The target was a thiol:disulfide interchange protein from Gammaproteobacteria: MPYFILSEPKEGRDYIAIPEGLIKLEGVTEIFWYGCPACFAYEEILQKISEERPNAQINKIPLFTEPTAKTYYAIEALKLGNDAHKRVFEDWQLKRRQFKTENDIREFASRHGFNEESLVKAFNSFGVQIKARNAINLPRRLINAGVDFSGTPTVVVDGKYLVTRQRDNLKEIEIILYLLDKKLENIRLAPN

The starting design was a 92-residue minibinder: MRKESYTKDEAYELLMERAMRGYEVLEEAADGLPLSARAEVQYFYWRGVNKLLKRVFRAPAPEVTDEQFQDIARQIDLNYEETMEIIRRLNQ

Folding the sequences together gives this model.
């Protein structure tokens, strides 16, 4: 086991199973918030996961307020890419430019050379609004299902395993990679 | 305006909004700290808030009484004060 520092990841210690259907996304899903300094720092962990498993899906579910969740989904709807998400984090975390109103999104678009009209339109769209409301309701659903949810960032692998946050980023990465590989083993062994 | 009771959804939304207002002040107070220290402050605060929000869904009745709501709100404010004290110590 050349990539484990201590021992194989263990259920109950390093990750827990969560009820089916709470998160219906395959791959690595980060439950996050742009206003979260730890989520900003977590971006490098996600980059390492992508480098180690290029075919794994990396998903995000934005939490806490409708405007910040709508910001995430508007950027996704316009397919502006990870650079745009990084600029939201940098504006908030480094420049103290929060995302509370439509005007904040308008100013963001102008500041970074995105099409202002398109981004504001996406932000206000019905589809973005529905996605944002569903996303910010996730903590309620997790807590009601008895999941020990400690806030952001939280990672769930294949909608099945909630990763216990590690102090050591290398160990966090190893657990996530282990869980991704666990699904691949199950797929190879399944009938059909 | 005080209510006799709140639906669980209503209580959750109001308490989360209260917690977010407190965090905005804490975020300002922590602005001079390194990113890693700001991350620790954020983790401590929201872990406390999420633990308190669990009480909304564990209420035995379909609604949360005003007494229960005010108690959870008070505990969110205490969690804010504890977090502010951590920030003060980290600034020393």
């Amino acid at each position: 086991m050349p990539y484990f520092i201590l021992s194989e990841p263990k259920e109950g210690r390093d990750y827990i199973a969560i009820p089916e259907g709470l998160i219906k996304l395959e791959g690595v899903t980060e439950i996050f918030w742009y206003g979260c300094p730890a989520c900003f720092a977590y971006e490098e962990i996600l980059q390492k996961i992508s480098e180690e498993r290029p075919n794994a899906q990396i998903n995000k579910i934005p939490l806490f307020t409708e405007p910040t969740a709508k910001t995430y989904y508007a950027i996704e709807a316009l397919k502006l890419g990870n650079d745009a998400h990084k600029r939201v984090f940098e504006d908030w975390q480094l420049k103290r430019r929060q995302f509370k109103t439509e005007n904040d999104i308008r100013e963001f678009a102008s500041r970074h050379g995105f099409n202002e009209e398109s981004l504001v339109k996406a932000f206000n769209s019905f589809g973005v609004q529905i996605k944002a409301r569903n996303a910010i309701n996730l903590p309620r659903r997790l807590i009601n299902a008895g999941v020990d949810f400690s806030g952001t960032p939280t990672v769930v692998v294949d909608g099945k395993y909630l990763v216990t946050r590690q102090r050591d980023n290398l160990k966090e990465i190893e657990i996530i990679l282990y869980l991704l590989d666990k699904k691949l083993e199950n797929i190879r062994l399944a009938p059909n | 305006m005080r209510k006799e009771s709140y639906t669980k959804d209503e209580a959750y939304e109001l308490l989360m909004e209260r917690a977010m207002r407190g965090y905005e002040v804490l975020e300002e107070a922590a602005d001079g700290l390194p990113l890693s220290a700001r991350a620790e402050v954020q983790y401590f605060y929201w872990r406390g808030v999420n633990k308190l929000l669990k009480r909304v869904f564990r209420a035995p009745a379909p609604e949360v009484t005003d007494e229960q709501f005010q108690d959870i709100a008070r505990q969110i404010d205490l969690n804010y004060e504890e977090t502010m004290e951590i920030i003060r110590r980290l600034n020393q």

Two binder helices covered the site. On helix 1, Met16, Met20 and Tyr23 lay against a patch formed by target Trp33 and Phe64, while acidic side chains paired with target Arg96, Lys100 and Arg140. Helix 2 ran from target Pro37 and Phe40, under binder Leu35, to target Arg140 and Ile143, under binder Phe57.

All structures and binding effects here were computed, not measured. Residues belong to the binder unless identified as the target's.

## Variant 1: positions 24 and 27

Mutating Glu24 to Asp and Glu27 to Arg gave a poorer predicted binder than the start. Glu24 had formed a salt bridge with target Lys100, and Glu27 hydrogen bonds with target Trp92 and Gln98. The variant could not be placed reliably, perhaps because aspartate fell short or arginine was repelled by target Arg96.

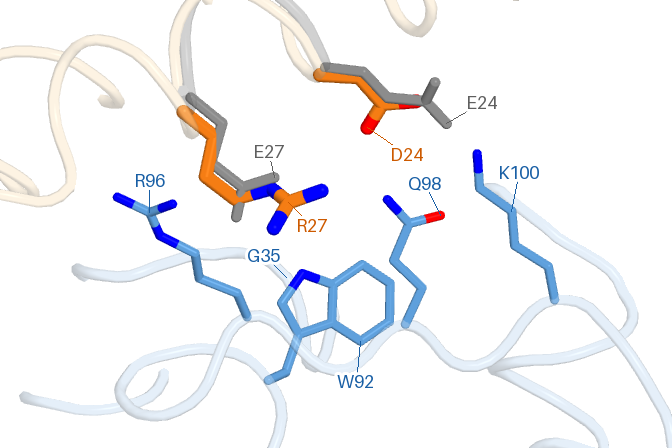
Glu24 to Asp and Glu27 to Arg near target Trp92, Arg96, Gln98 and Lys100, with old side chains gray, new ones orange and target residues blue. The close-ups each come from a single predicted structure, whose polar contacts are dashed; some don't hold up in repeat predictions, and the text doesn't count them.

## Variant 2: positions 31 and 54

With Asp31 to Ala and Lys54 to Arg, the design was predicted to bind more tightly. Ala31 still touched target Arg96, whose salt bridge passed to binder Glu28. Arg54 kept lysine's contacts with target Ile143 and Asp148 and added a hydrogen bond to the backbone of target Phe149. Either mutation could have been responsible, and both were carried forward.

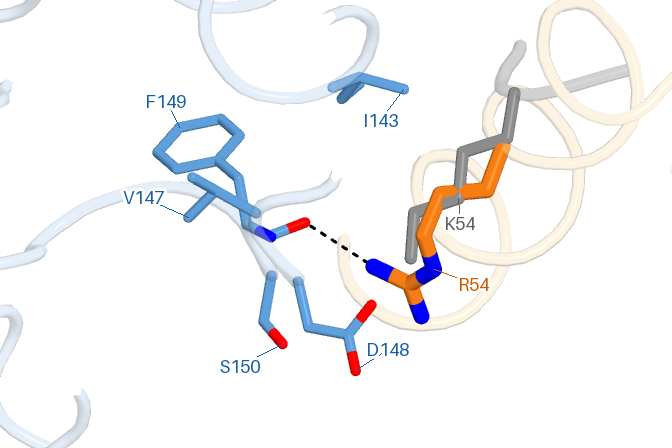
Lys54 to Arg beside target Ile143, Asp148 and Phe149.

## Variant 3: position 43

Tyr43 to Gln had a large positive predicted effect and joined the best design so far. Tyrosine had made no lasting contact, whereas glutamine rested against target Ala38. Along helix 2, Leu35 reached target Ala41, and Gln42 and Arg47 gained hydrogen bonds to the target's backbone. The smaller side chain probably let the helix settle closer.

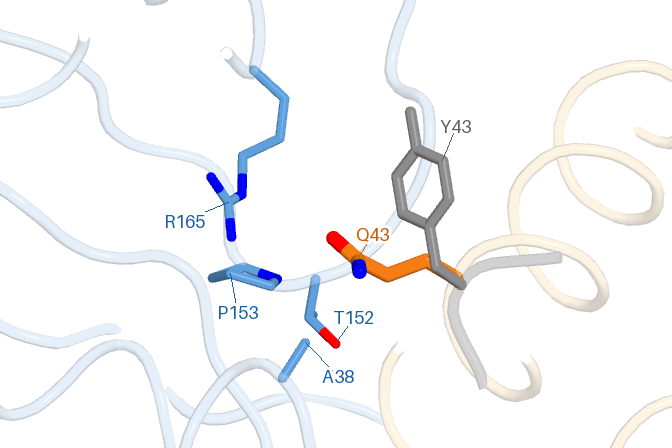
Tyr43 to Gln near target Ala38 and Arg165.

## Variant 4: position 35

Leu35 to Val was expected to give a much weaker binder. Leucine had covered target Pro37, Phe40 and Ala41, but the shorter valine only grazed the proline. The contacts just gained by Gln42, Gln43 and Arg47 also vanished, suggesting that leucine helped seat helix 2.

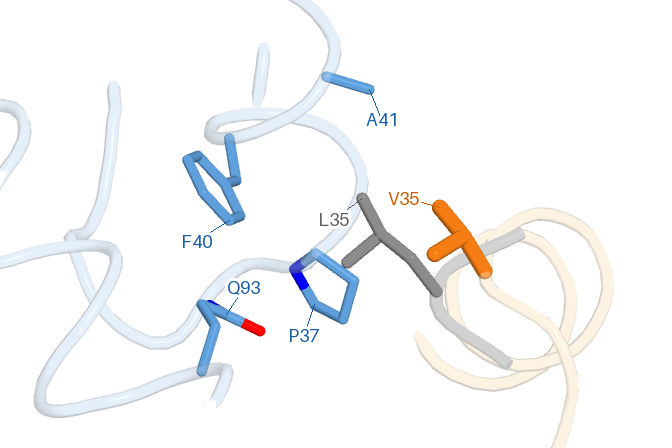
Leu35 to Val beside target Pro37, Phe40 and Ala41.

## Variant 5: positions 46 and 57

The variant with Trp46 to Ile and Phe57 to Asp was far inferior by the score. Trp46 had lain against target Phe64, and Phe57 against target Arg140, Ile143 and Asn144. No dependable binding arrangement emerged, plausibly because helix 2 lost two broad aromatic surfaces at once.

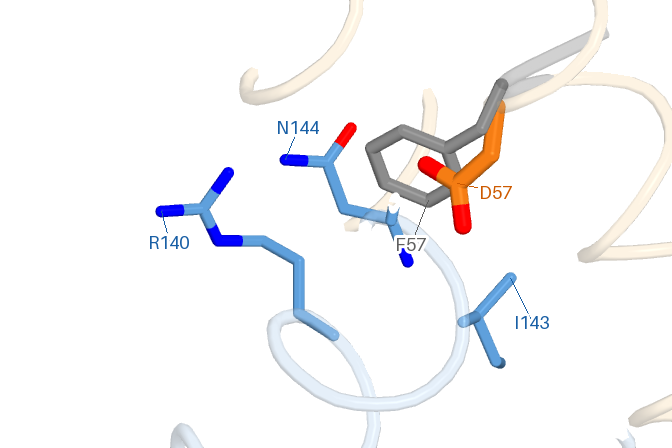
Phe57 to Asp, laid onto the earlier design's pose, near target Arg140, Ile143 and Asn144.

## Variant 6: position 38

After Arg38 to Gly, the design was predicted to bind much more weakly. Arginine had leaned on target Pro37 and hydrogen-bonded to both the side chain and backbone of target Gln93. Glycine replaced none of this, and Leu35 also lost target Pro37. Glycine's flexibility may have loosened the helix as well.

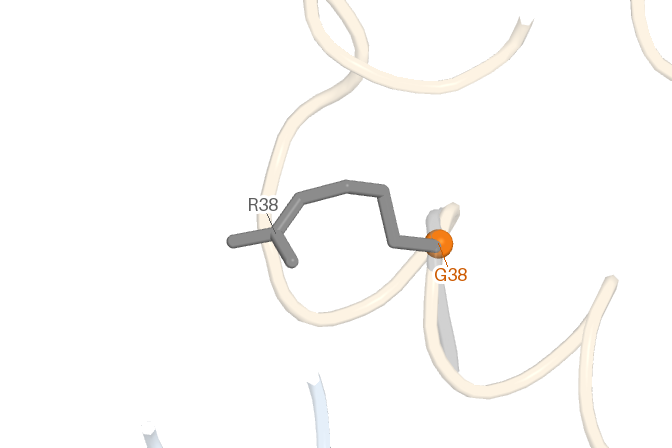
Arg38 to Gly, with the old binder laid onto the new pose and no target residue close enough to draw.

## Variant 7: positions 9 and 24

Asp9 to Tyr with Glu24 to Asp produced a far poorer predicted binder. The original residues had formed salt bridges with target Arg140 and Lys100, respectively. Removing one charge and shortening the other's reach may have broken both, although the modelled complex was too uncertain to tell.

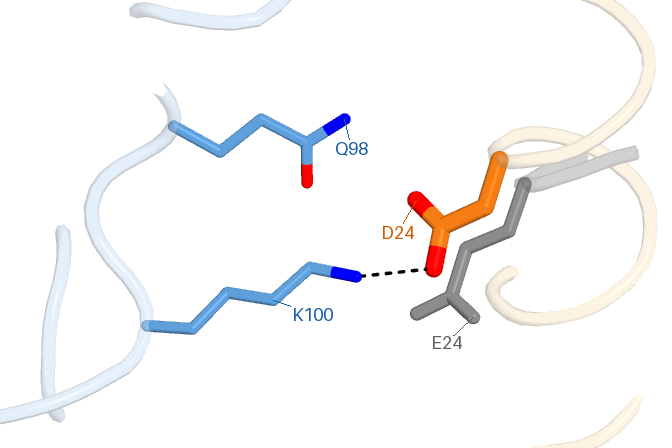
Glu24 to Asp near target Gln98 and Lys100.

## Variant 8: position 57

The predicted effect of Phe57 to Thr was strongly negative. Threonine retained target Ile143 but lost target Arg140 and Asn144. Tyr12 picked up contacts, while Met16, Glu27 and Leu35 shed some. A large side chain was apparently needed to span this stretch of target helix.

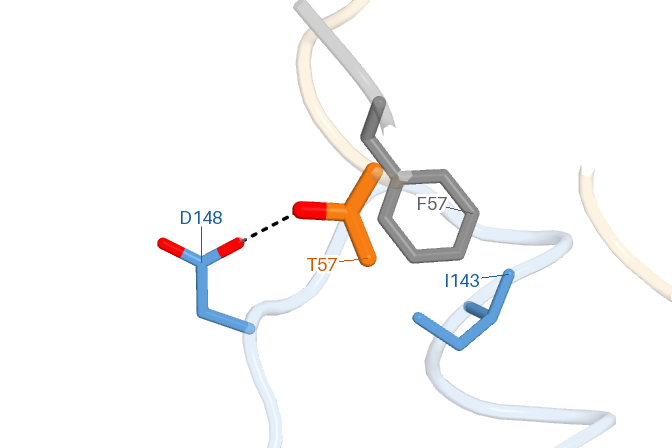
Phe57 to Thr near target Ile143 and Asp148, with the old binder laid onto the new pose.

## Variant 9: position 42

Gln42 to His left predicted binding essentially unchanged, and glutamine was retained. Histidine preserved the packing against target Cys36 and Pro37 and a hydrogen bond to target Thr152. Its new contact with target Trp33 may have offset the loss of hydrogen bonds to target Ala38 and, through Arg47, to target Ser150.

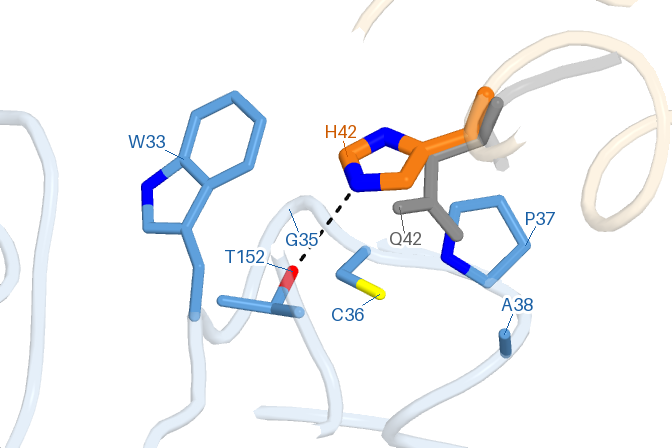
Gln42 to His among target Trp33, Cys36, Pro37 and Thr152.

## Variant 10: positions 42 and 54

Gln42 to Leu with Arg54 to Met scored as inferior to the best design so far. Leu42 lost glutamine's hydrogen bonds and only brushed target Pro37. Met54 lay against target Pro139, Ile143 and Phe149 but gave up the salt bridge to target Asp148. The binder shifted, and the new nonpolar packing apparently did not repay the lost polar contacts.

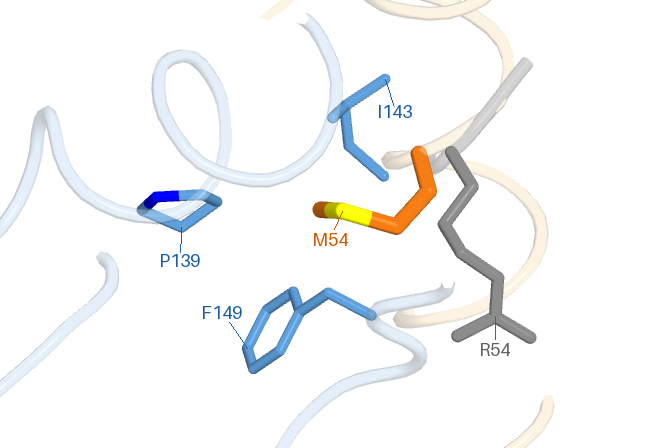
Arg54 to Met near target Pro139, Ile143 and Phe149, with the old binder laid onto the new pose.

## Variant 11: positions 50 and 53

A weaker binder was expected from Asn50 to Thr with Leu53 to Tyr. Thr50 stayed against target Phe149 and Ser150 and added a hydrogen bond to the former's backbone, while position 53 still only skimmed target Ile143. Gln42 and Arg47 each lost a hydrogen bond, which may have outweighed the new one.

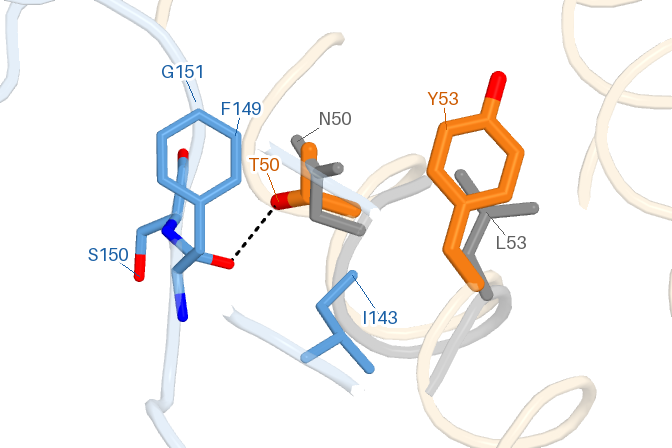
Asn50 to Thr and Leu53 to Tyr near target Ile143, Phe149 and Ser150.

## Variant 12: position 39

Ala39 to Tyr had a large negative predicted effect. Alanine had fitted against target Pro37 and Ala38. Tyrosine left the proline and hydrogen-bonded to target Arg165, while Glu27, Ala31 and Leu35 all lost contacts. The ring probably pried apart a close fit.

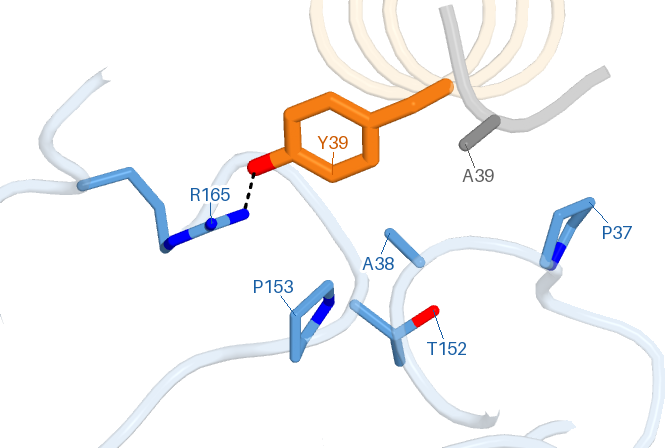
Ala39 to Tyr beside target Pro37, Ala38 and Arg165.

## Variant 13: positions 22 and 42

The variant with Gly22 to Tyr and Gln42 to Phe was predicted to bind more weakly. Position 22 made no persistent target contact in either form. Phe42 kept only target Pro37, and Trp46 moved from target Phe64 to Trp33. Alongside the histidine and leucine results, this suggested that position 42 needed hydrogen bonds, though neither nonpolar replacement was tested alone.

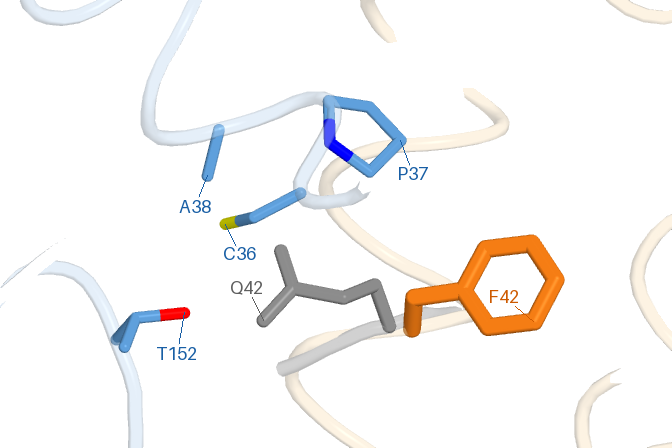
Gln42 to Phe near target Cys36, Pro37, Ala38 and Thr152.

## Variant 14: positions 9 and 32

Asp9 to Trp with Gly32 to Ser made a much poorer predicted binder. Trp9 lay against target Arg140 but could not form aspartate's salt bridge. In the binder's loop, Ser32 lost glycine's faint contact with target Arg96. Leu35 and Gln42 lost contacts too, so a disturbed loop may have contributed.

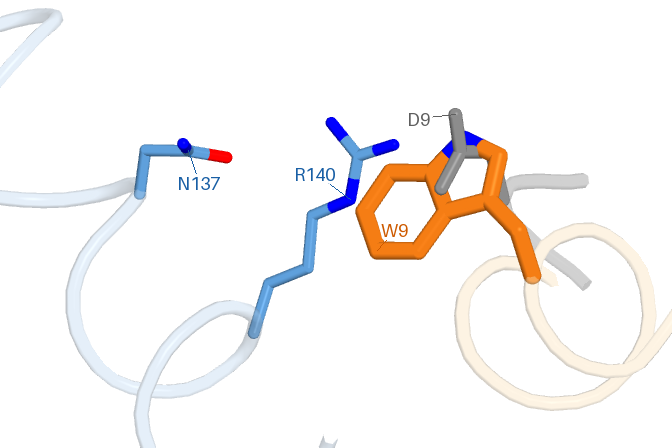
Asp9 to Trp beside target Asn137 and Arg140.

## Variant 15: positions 35 and 39

Combining Leu35 to Ile and Ala39 to Leu was far inferior by the score. Both original residues had pressed against target Pro37, and the variant had no trustworthy placement. Isoleucine branches near the backbone, like valine, and leucine is bulkier than alanine, so either could have spoiled the fit.

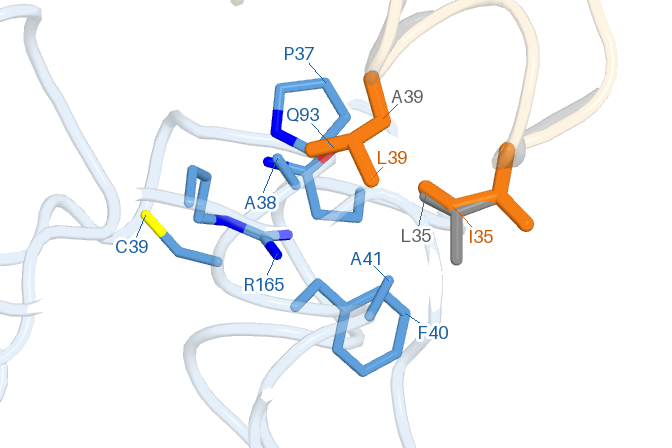
Leu35 to Ile and Ala39 to Leu, laid onto the earlier design's pose, near target Pro37, Ala38 and Phe40.

## Variant 16: positions 13 and 50

Glu13 to Asp with Asn50 to Phe was expected to give a stronger binder, and both were kept. Asp13 formed a salt bridge with target Arg140, where glutamate had made no stable contact. Phe50 extended asparagine's footprint from target Phe149 and Ser150 to target Phe64, Pro139, Ile143 and Gly151, seemingly filling a largely nonpolar hollow. Either gain might have outweighed the loss of Arg47's backbone hydrogen bond.

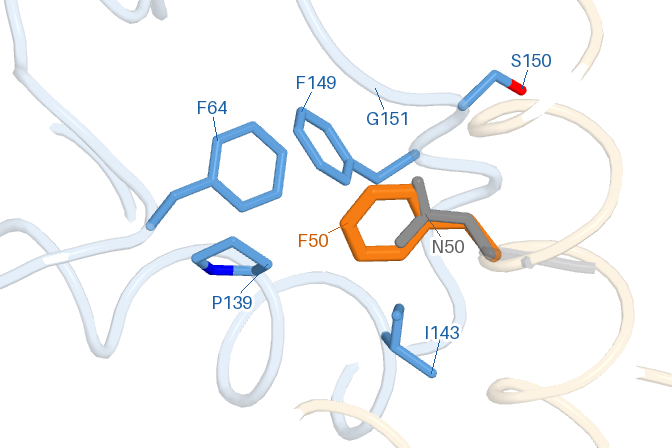
Asn50 to Phe among target Phe64, Pro139, Ile143 and Phe149.

## Variant 17: position 58

Arg58 to Tyr had a neutral predicted effect and was not adopted. Arginine had only just reached target Asp148, and tyrosine made no lasting contact. Although Phe57 lost target Arg140, position 58 appeared too peripheral to matter much.

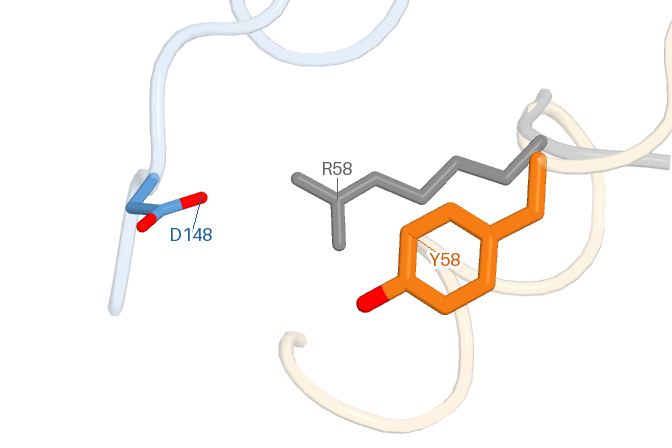
Arg58 to Tyr near target Asp148.

## Variant 18: positions 47 and 50

With Arg47 to Asn and Phe50 to Asn, the design was predicted to bind far more weakly. Position 47 remained at the edge of target Ser150. Asn50 hydrogen-bonded to that residue's backbone but surrendered the ring's wider packing, and Gln42 and Gln43 each lost a hydrogen bond. This supported a role for Phe50 without isolating it.

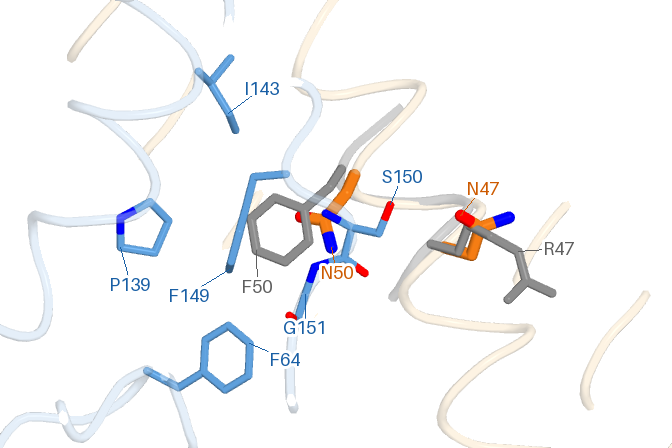
Phe50 to Asn and Arg47 to Asn near target Phe64, Ile143, Phe149 and Ser150.

## The resulting design

The best design overall was variant 16: MRKESYTKDEAYDLLMERAMRGYEVLEEAAAGLPLSARAEVQQFYWRGVFKLLRRVFRAPAPEVTDEQFQDIARQIDLNYEETMEIIRRLNQ

It carried Glu13 to Asp, Asp31 to Ala, Tyr43 to Gln, Asn50 to Phe and Lys54 to Arg. It was predicted to bind far more tightly than the start, with a confidently modelled interface.

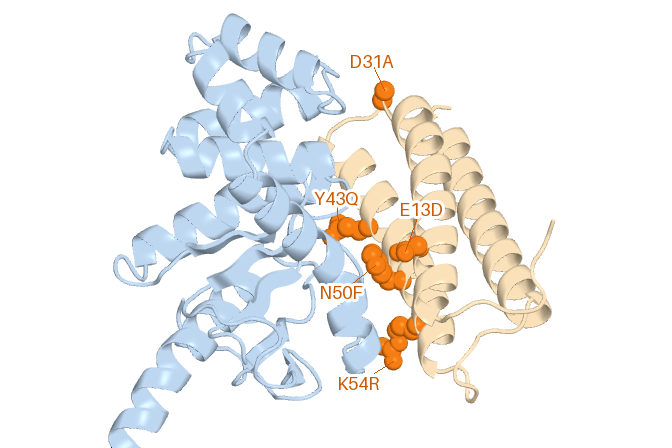
The final complex, with the target pale blue, the binder pale orange and side chains that differ from the start as orange spheres.

## What this target wants

The predictions favored nonpolar side chains of the right shape along helix 2: leucine at 35 against target Pro37 and Phe40, a small alanine at 39, and aromatic rings at 46, 50 and 57 across the surface from target Phe64 to Ile143. Between them, they favored polar partners: arginine at 38 for target Gln93, glutamine or histidine at 42 for target Thr152, glutamine at 43 beside target Ala38, and a positive charge at 54 for target Asp148. On helix 1, they favored aspartates at 9 and 13 facing target Arg140, and glutamates at 24 and 27 reaching target Lys100, Trp92 and Gln98.

The evidence was clearest at 35, 38, 39, 42, 43 and 57, which were mutated alone; the other preferences rested on paired mutations. The predictions argued against shrinking 35, 38 or 57, placing bulky residues at 39 or 43, and trading established salt bridges or hydrogen bonds at 9, 42 and 54 for nonpolar contact.